The surface that this nanobody covers on the antitoxin HigA, from Bacteroidales, is built from helices and the loops beside them. It mixes nonpolar side chains with acidic, basic and other polar groups.

Target sequence: MNTQTRHFFDPAKLPAVYHPGETLYEKLQEMGMEVKEFATKISIPEEVIVSVIKGQGSITPKMAETFEMITKIPAYMWLRHQKSYDDFIARKKTSL

Starting nanobody: EVQLVESGGGLVQAGGSLRLSCVASGIDYHRYWHAWYRQPPGNERDWVATIVWAHMMMADSVKGRFTVSRDNAKNTLYLQMNSLEPEDTATYYCWDFMRPIWGQGTLVTVSS

The predicted pose of the binder on its target:
């Protein structure tokens, strides 16, 4: 492993991290799929999906698996994005 | 297994242009979250640009001069650099946040 060339980037240096719900919405638009249709296909209540898209709800491991089935974006990427967002929000709350 | 290889760096006159490429290779490569960073000689690595799926963000110091883009068919991330200034002299690195992994870097030297 080349640890010398892995200058670990601190995510706190990013100016902003968008909620993964924005990526979900963008992907659904690319696919031409309505939110209601998506929610039905994965058997998750539409209001839960809308909550994620609005940046209010979090993507859980179970949701990420179902997102992968439809969007073909790997579940771990959804979860890593959610974690990055949560870390950004935590960092933002400690600054005024 | 996944590797990022930057290219397109070199010596260029101030006011000139360069396009950097970052080619991703590996069995399970998936585009999602990529960035460009640069490290000026003797300085820390600084953020330049980010693509998160369809969202693009640029550092204030390069807005209007640099553009980030992606060619999904080629698994290639681009940084188009216009109106280059001597202050843009740096080693430019590609970053894939999802691995995570850095590229090896490509040197850009802007002469006055």
């Amino acid at each position: 492993m080349n640890t010398q060339t892995r200058h670990f980037f601190d995510p706190a240096k990013l100016p902003a991290v968008y909620h993964p719900g924005e990526t979900l919405y963008e992907k659904l638009q690319e696919m031409g799929m309505e939110v209601k249709e998506f929610a039905t296909k994965i058997s998750i209540p539409e209001e839960v999906i809308v909550s994620v898209i609005k940046g209010q709800g979090s993507i859980t491991p179970k949701m990420a698996e179902t997102f992968e089935m439809i969007t073909k974006i790997p579940a771990y990427m959804w979860l890593r994005h959610q974690k990055s967002y949560d870390d950004f929000i935590a960092r933002k709350k400690t600054s005024l | 297994e996944v590797q990022l290889v930057e290219s397109g760096g070199g010596l260029v006159q101030a006011g000139g242009s360069l396009r950097l490429s970052c080619v991703a290779s590996g069995i399970d490569y998936h585009r999602y979250w990529h960035a460009w960073y640069r490290q000026p000689p003797g300085n820390e690595r600084d953020w330049v640009a980010t693509i998160v799926w369809a969202h693009m963000m640029m550092a204030d110091s390069v807005k209007g001069r640099f553009t980030v883009s992606r060619d999904n068919a080629k698994n290639t991330l681009y940084l188009q650099m216009n109106s280059l200034e001597p202050e843009d002299t740096a080693t430019y690195y590609c970053w894939d946040f999802m691995r995570p992994i850095w590229g090896q870097g490509t040197l850009v030297t802007v002469s006055s």

Numbering runs sequentially along each chain and follows no antibody scheme. All structures and outcomes here are model predictions, plausible but untested by experiment.

On the target, a loop containing Pro15, Ala16 and Tyr18 leads into a helix bearing Glu22, Thr23, Glu26, Lys27 and Glu30. Ile73 and Pro74 precede another helix, which presents Tyr76, Met77, Arg80, His81 and Ser84. Each trial is compared with the reference, the best design so far, which is initially the starting nanobody.

## Trial 1: H55M

With H55M in CDR2, predicted affinity falls sharply. The binder's His55 rests against the target's Tyr18 and hydrogen-bonds to its Glu22 and Glu26. Methionine has no comparable donor for these carboxylates, which may be why the variant cannot be placed reliably on the target.

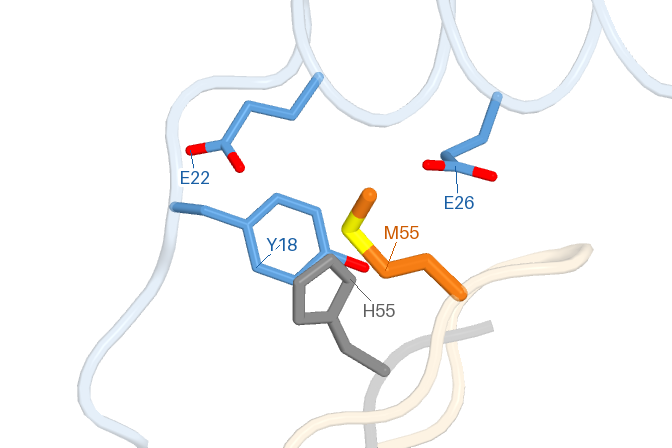
H55M near the target's Tyr18, Glu22 and Glu26, with the old side chain gray, the new one orange and target residues blue. These views use one predicted model apiece and draw its polar contacts as dashes; the description keeps to bonds found in a majority of the models.

## Trial 2: Y32E and F97L

Y32E in CDR1, combined with F97L in CDR3, is computed to be strongly unfavorable. The binder's Tyr32 sits among the target's Thr23, Ile73, Met77 and His81, hydrogen-bonding to the histidine, while its Phe97 lies against target Arg80 and Ser84. Glutamate would bring charge into a partly nonpolar site, but the variant's placement is uncertain and neither replacement is isolated.

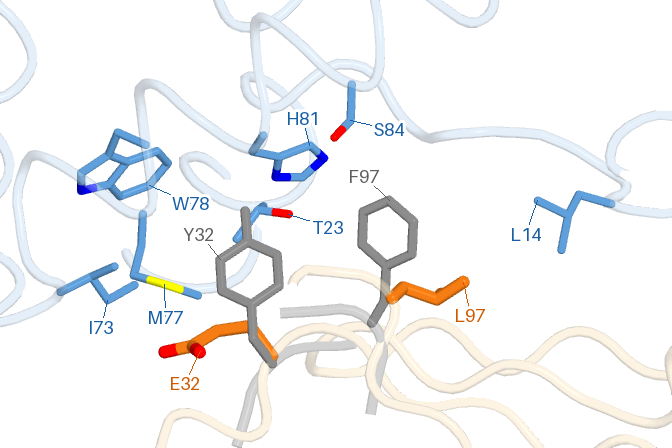
Y32E and F97L with the target's Thr23, Ile73, Met77, His81 and Ser84.

## Trial 3: F97L and I101P

The variant carrying F97L and I101P, both in CDR3, is predicted to bind much worse. No dependable binding geometry emerges. Leucine removes the ring that meets the target's Arg80 and Ser84. The binder's Ile101 has no lasting target contact, although proline there could constrain the loop, so either change may be responsible.

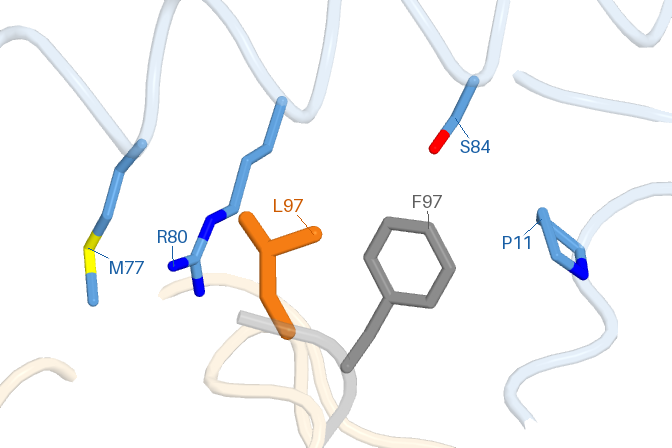
F97L beside the target's Met77, Arg80 and Ser84.

## Trial 4: F97K

Predicted affinity rises with F97K. In place of phenylalanine's packing, lysine makes a hydrogen bond to the target's Ser84, suggesting that a donor suits this polar spot. Elsewhere, the binder's Arg31 gains a salt bridge with target Glu30, and the binder's Arg99 gains a backbone hydrogen bond with target Arg80. These may share the credit. The variant becomes the reference.

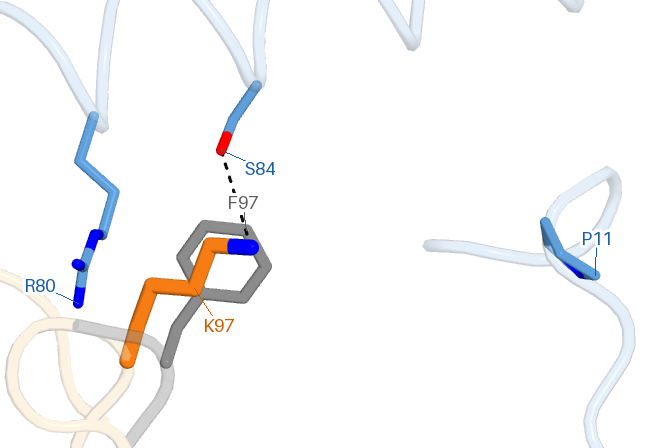
F97K beside the target's Arg80 and Ser84.

## Trial 5: R31G and K97S

Together, R31G in CDR1 and K97S leave predicted binding greatly reduced. Glycine cannot form the salt bridge with the target's Glu30, and serine may be too short to reach its Ser84. With both changed and no reliable complex to inspect, their contributions cannot be separated.

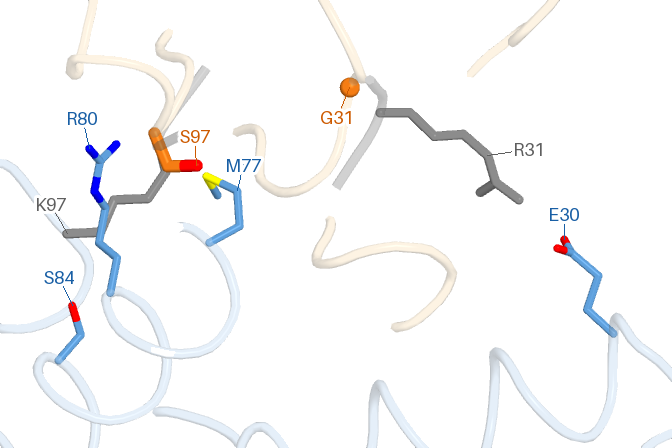
R31G and K97S with the target's Glu30, Arg80 and Ser84.

## Trial 6: V52I and M57Q

The CDR2 pair V52I and M57Q is computed to be favorable. The binder's Val52 only grazes the target, whereas Ile52 packs against target Tyr18 and forms a backbone hydrogen bond with it. The binder's Met57 touches target Ala16 and Tyr18; Gln57 keeps the Ala16 contact and hydrogen-bonds to that residue's backbone. Either may help secure the target's loop, and both pass into the new reference.

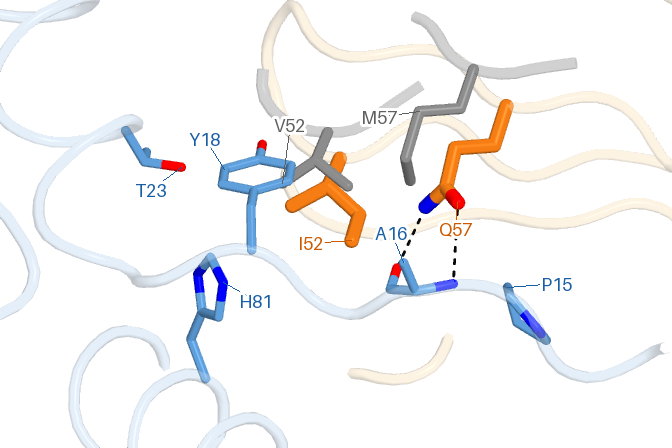
V52I and M57Q with the target's Pro15, Ala16 and Tyr18.

## Trial 7: I52K

Predicted affinity is far lower with I52K. Isoleucine offers the target's Tyr18 a compact, branched nonpolar surface. Lysine is flexible and carries a charge that is probably costly to bury here, though the model finds no convincing arrangement in which to check this.

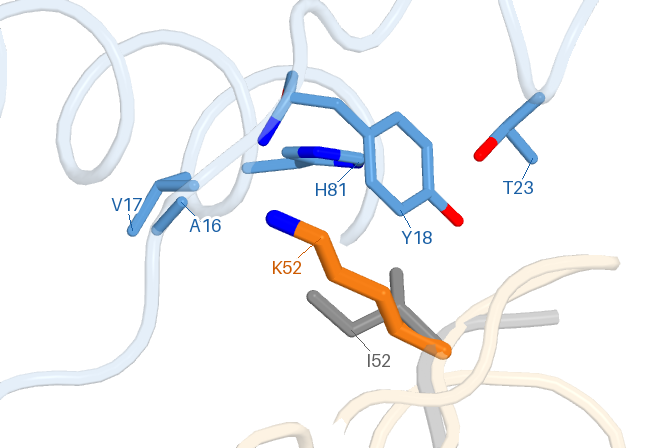
I52K laid onto the reference pose, near the target's Ala16, Val17 and Tyr18.

## Trial 8: D28L and Y32W

With D28L and Y32W in CDR1, the nanobody is predicted to bind far worse. Binder position 28 makes no persistent contact before or after. Trp32 keeps tyrosine's contacts, including the hydrogen bond to target His81, and also reaches target Trp78, while the binder's Met98 gains contact with His81. However, the binder's Trp53 loses its packing and hydrogen bond with target Glu30. The larger ring may disturb its neighbors, though an effect of D28L cannot be excluded.

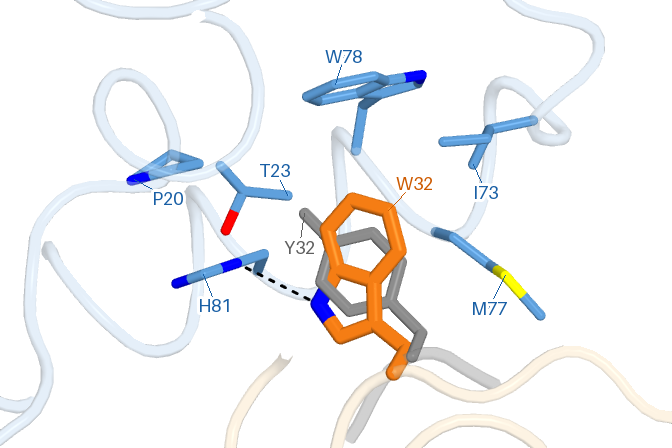
Y32W among the target's Thr23, Ile73, Met77, Trp78 and His81.

## Trial 9: T50F and I52S

T50F and I52S in CDR2 make predicted affinity fall steeply. Phe50 packs against the target's Pro15, which threonine only brushes, but Ser52 gives up isoleucine's hold on target Tyr18. The nanobody shifts, and its Trp53 loses the hydrogen bond to target Glu30 and contact with target Ile73. Added bulk, lost packing or both could drive the movement.

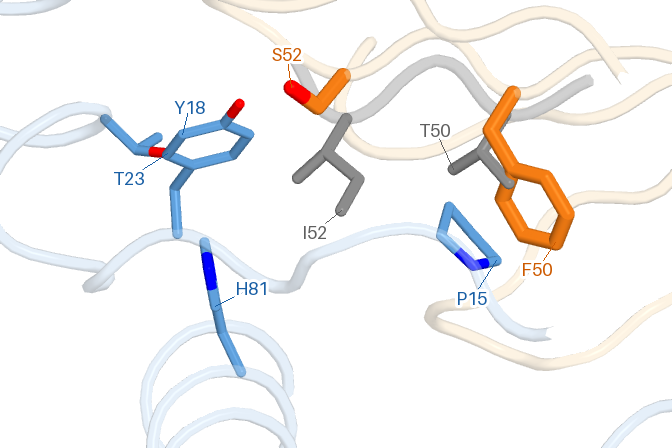
T50F and I52S with the target's Pro15 and Tyr18.

## Trial 10: R99L

R99L in CDR3 is computed to be highly unfavorable. The binder's Arg99 hydrogen-bonds to the target's Tyr76 and has a backbone hydrogen bond with its Arg80. Leucine lacks arginine's reach and polar tip, which may matter for these contacts or for the loop's shape; the variant's position is too uncertain to tell.

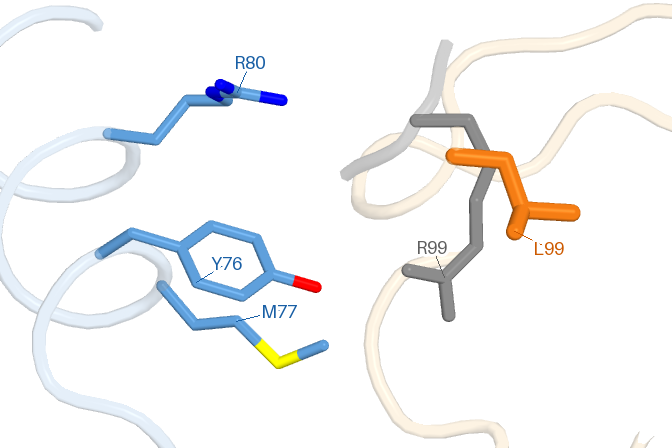
R99L laid onto the reference pose, beside the target's Tyr76, Met77 and Arg80.

## Trial 11: Y32T and W53V

Predicted binding is severely reduced by Y32T together with W53V in CDR2. The binder's Trp53 spans the target's Thr23, Glu26, Lys27, Glu30 and Ile73, hydrogen-bonding to Glu30. Shrinking both this ring and the binder's Tyr32 presumably removes much of the packing around Thr23 and Ile73. The complex is poorly defined, and neither loss can be weighed alone.

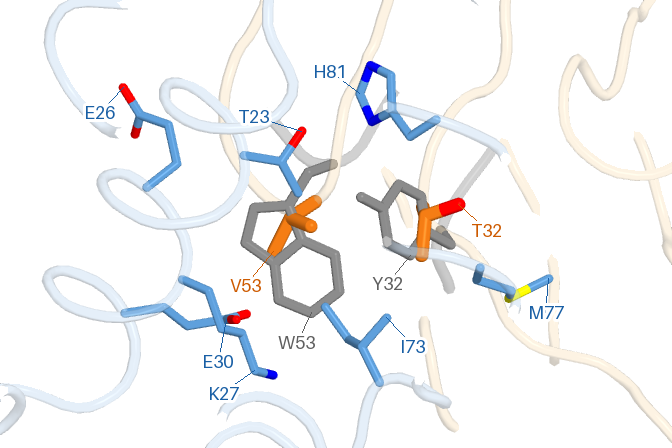
Y32T and W53V with the target's Thr23, Lys27, Glu30, Ile73 and His81.

## Trial 12: Y32F

The Y32F variant is predicted to bind much worse. Phenylalanine keeps the ring and lacks only the hydroxyl, yet no trustworthy placement results. This points to the hydrogen bond with the target's His81 as an important part of tyrosine's role, although the earlier tryptophan variant suggests that this bond alone is not enough.

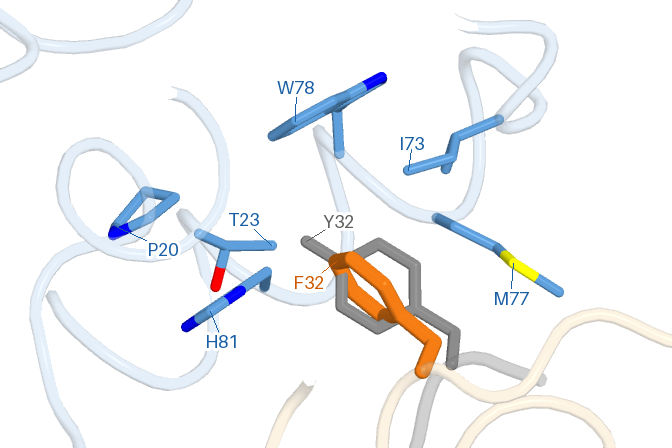
Y32F among the target's Thr23, Ile73, Met77 and His81.

## Trial 13: I52T and R99A

Predicted affinity is much lower when I52T accompanies R99A. Threonine offers the target's Tyr18 less nonpolar surface, and alanine cannot hydrogen-bond to its Tyr76. The model settles on no clear complex. The result agrees with earlier losses at both positions without isolating either.

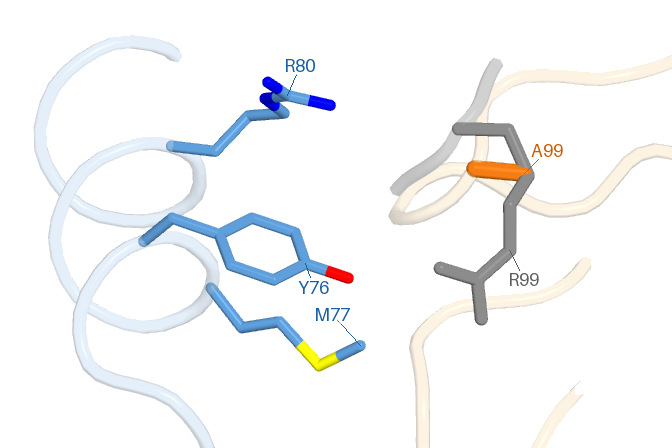
R99A laid onto the reference pose, near the target's Tyr76, Met77 and Arg80.

## Trial 14: H30R

With H30R in CDR1, predicted binding is essentially unchanged. Histidine contacts the target's Pro74 and Met77; arginine keeps Met77 and hydrogen-bonds to the backbone of target Lys72. Meanwhile the binder's Arg99 loses its bond to target Tyr76. Gains and losses may cancel, and that bond alone seems unlikely to explain the sensitivity of position 99. The reference keeps His30.

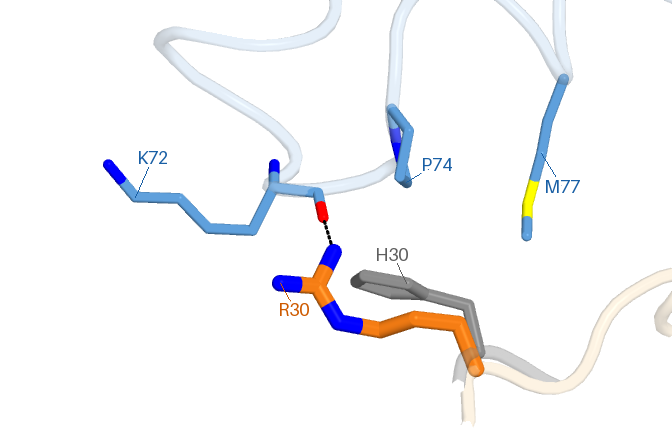
H30R beside the target's Lys72, Pro74 and Met77.

## Trial 15: Y32V

Y32V causes predicted affinity to fall substantially. Valine scarcely reaches the target's Ile73, Met77 and His81, and cannot reproduce tyrosine's hydrogen bond. The binder's His30 gains contacts with target Lys72 and Ile73, but its Arg31 and Trp53 both lose their interactions with target Glu30. Tyrosine therefore appears to position its neighbors as well as fill its own site.

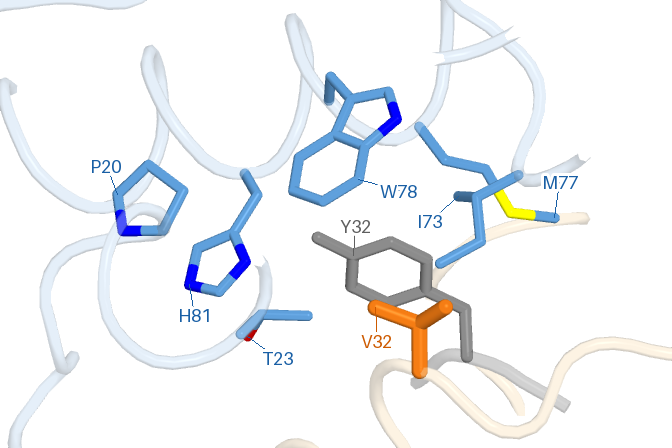
Y32V among the target's Thr23, Ile73, Met77 and His81.

## Trial 16: H55V

The replacement H55V is computed to be very unfavorable. Valine can neither match histidine's flat contact with the target's Tyr18 nor donate hydrogen bonds to its Glu22 and Glu26. As with methionine, the binding geometry is left unresolved, consistent with a need for a polar ring here.

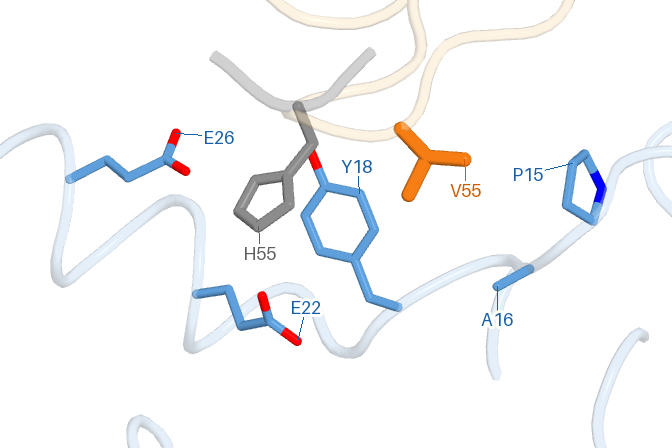
H55V near the target's Tyr18, Glu22 and Glu26.

## Trial 17: H55S and M98V

Combining H55S with M98V in CDR3 leaves predicted binding markedly reduced. Serine is polar but probably too short to bridge the target's Glu22 and Glu26. The binder's Met98 lies along target Met77 and Arg80, with a backbone hydrogen bond to the latter, and the shorter, branched valine may fit less well. No firm placement emerges, and either replacement could account for the result.

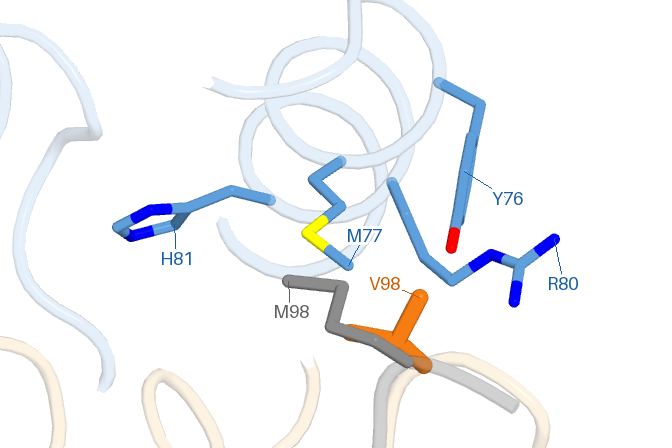
M98V laid onto the reference pose, beside the target's Met77, Arg80 and His81.

## Trial 18: H30F and K97H

With H30F and K97H, the nanobody is predicted to bind better. Phe30 has no stable target contact, giving up histidine's packing against target Pro74 and Met77. Lys97 by now only skims the target, whereas His97 hydrogen-bonds to target Ser84 and makes a backbone hydrogen bond with target Arg80. The binder's Met98 and Arg99 lose their backbone bonds to Arg80, and its framework Trp47 gains contact with target Leu14. The contacts suggest a role for His97, but neither replacement is isolated. Both are kept.

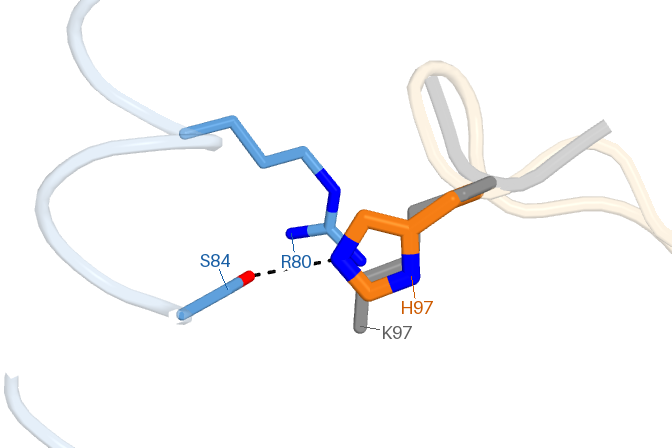
K97H beside the target's Arg80 and Ser84.

## The resulting design

This last reference is the best design overall. It differs from the start by H30F, V52I, M57Q and F97H, has a confidently modelled interface, and is predicted to bind far better.

Final nanobody: EVQLVESGGGLVQAGGSLRLSCVASGIDYFRYWHAWYRQPPGNERDWVATIIWAHMQMADSVKGRFTVSRDNAKNTLYLQMNSLEPEDTATYYCWDHMRPIWGQGTLVTVSS

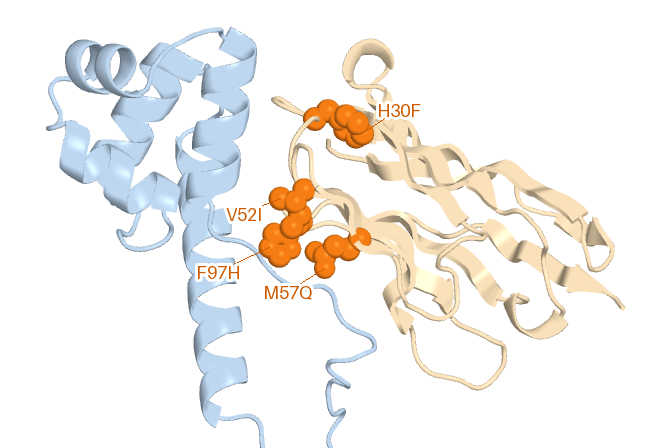
The final complex, with the target pale blue, the binder pale orange and side chains that differ from the start as orange spheres.

## What the target asks of a binder

The predictions favor tyrosine at binder position 32, filling the site between the target's Thr23, Ile73, Met77 and His81 while hydrogen-bonding to His81. They also favor histidine at 55, a ring with donors for the target's Glu22 and Glu26. The binder's Trp53 and Arg31 engage target Glu30, and loss of the tryptophan's bond repeatedly accompanies lower predicted affinity, although neither residue is tested alone.

Along the target's loop, the favored pairing is nonpolar isoleucine at binder position 52, against Tyr18, with glutamine at 57, reaching the Ala16 backbone. In CDR3, the predictions favor a donor at 97 that can reach target Ser84, with Met98 and Arg99 retained beside the target's Met77 and Tyr76. Binder position 30 appears more tolerant.

The changes to avoid are resizing Tyr32 or removing its hydroxyl, making positions 55 or 99 aliphatic, and putting lysine, or probably a small polar residue, at 52. An added contact offers little predicted benefit when the surrounding interactions are lost.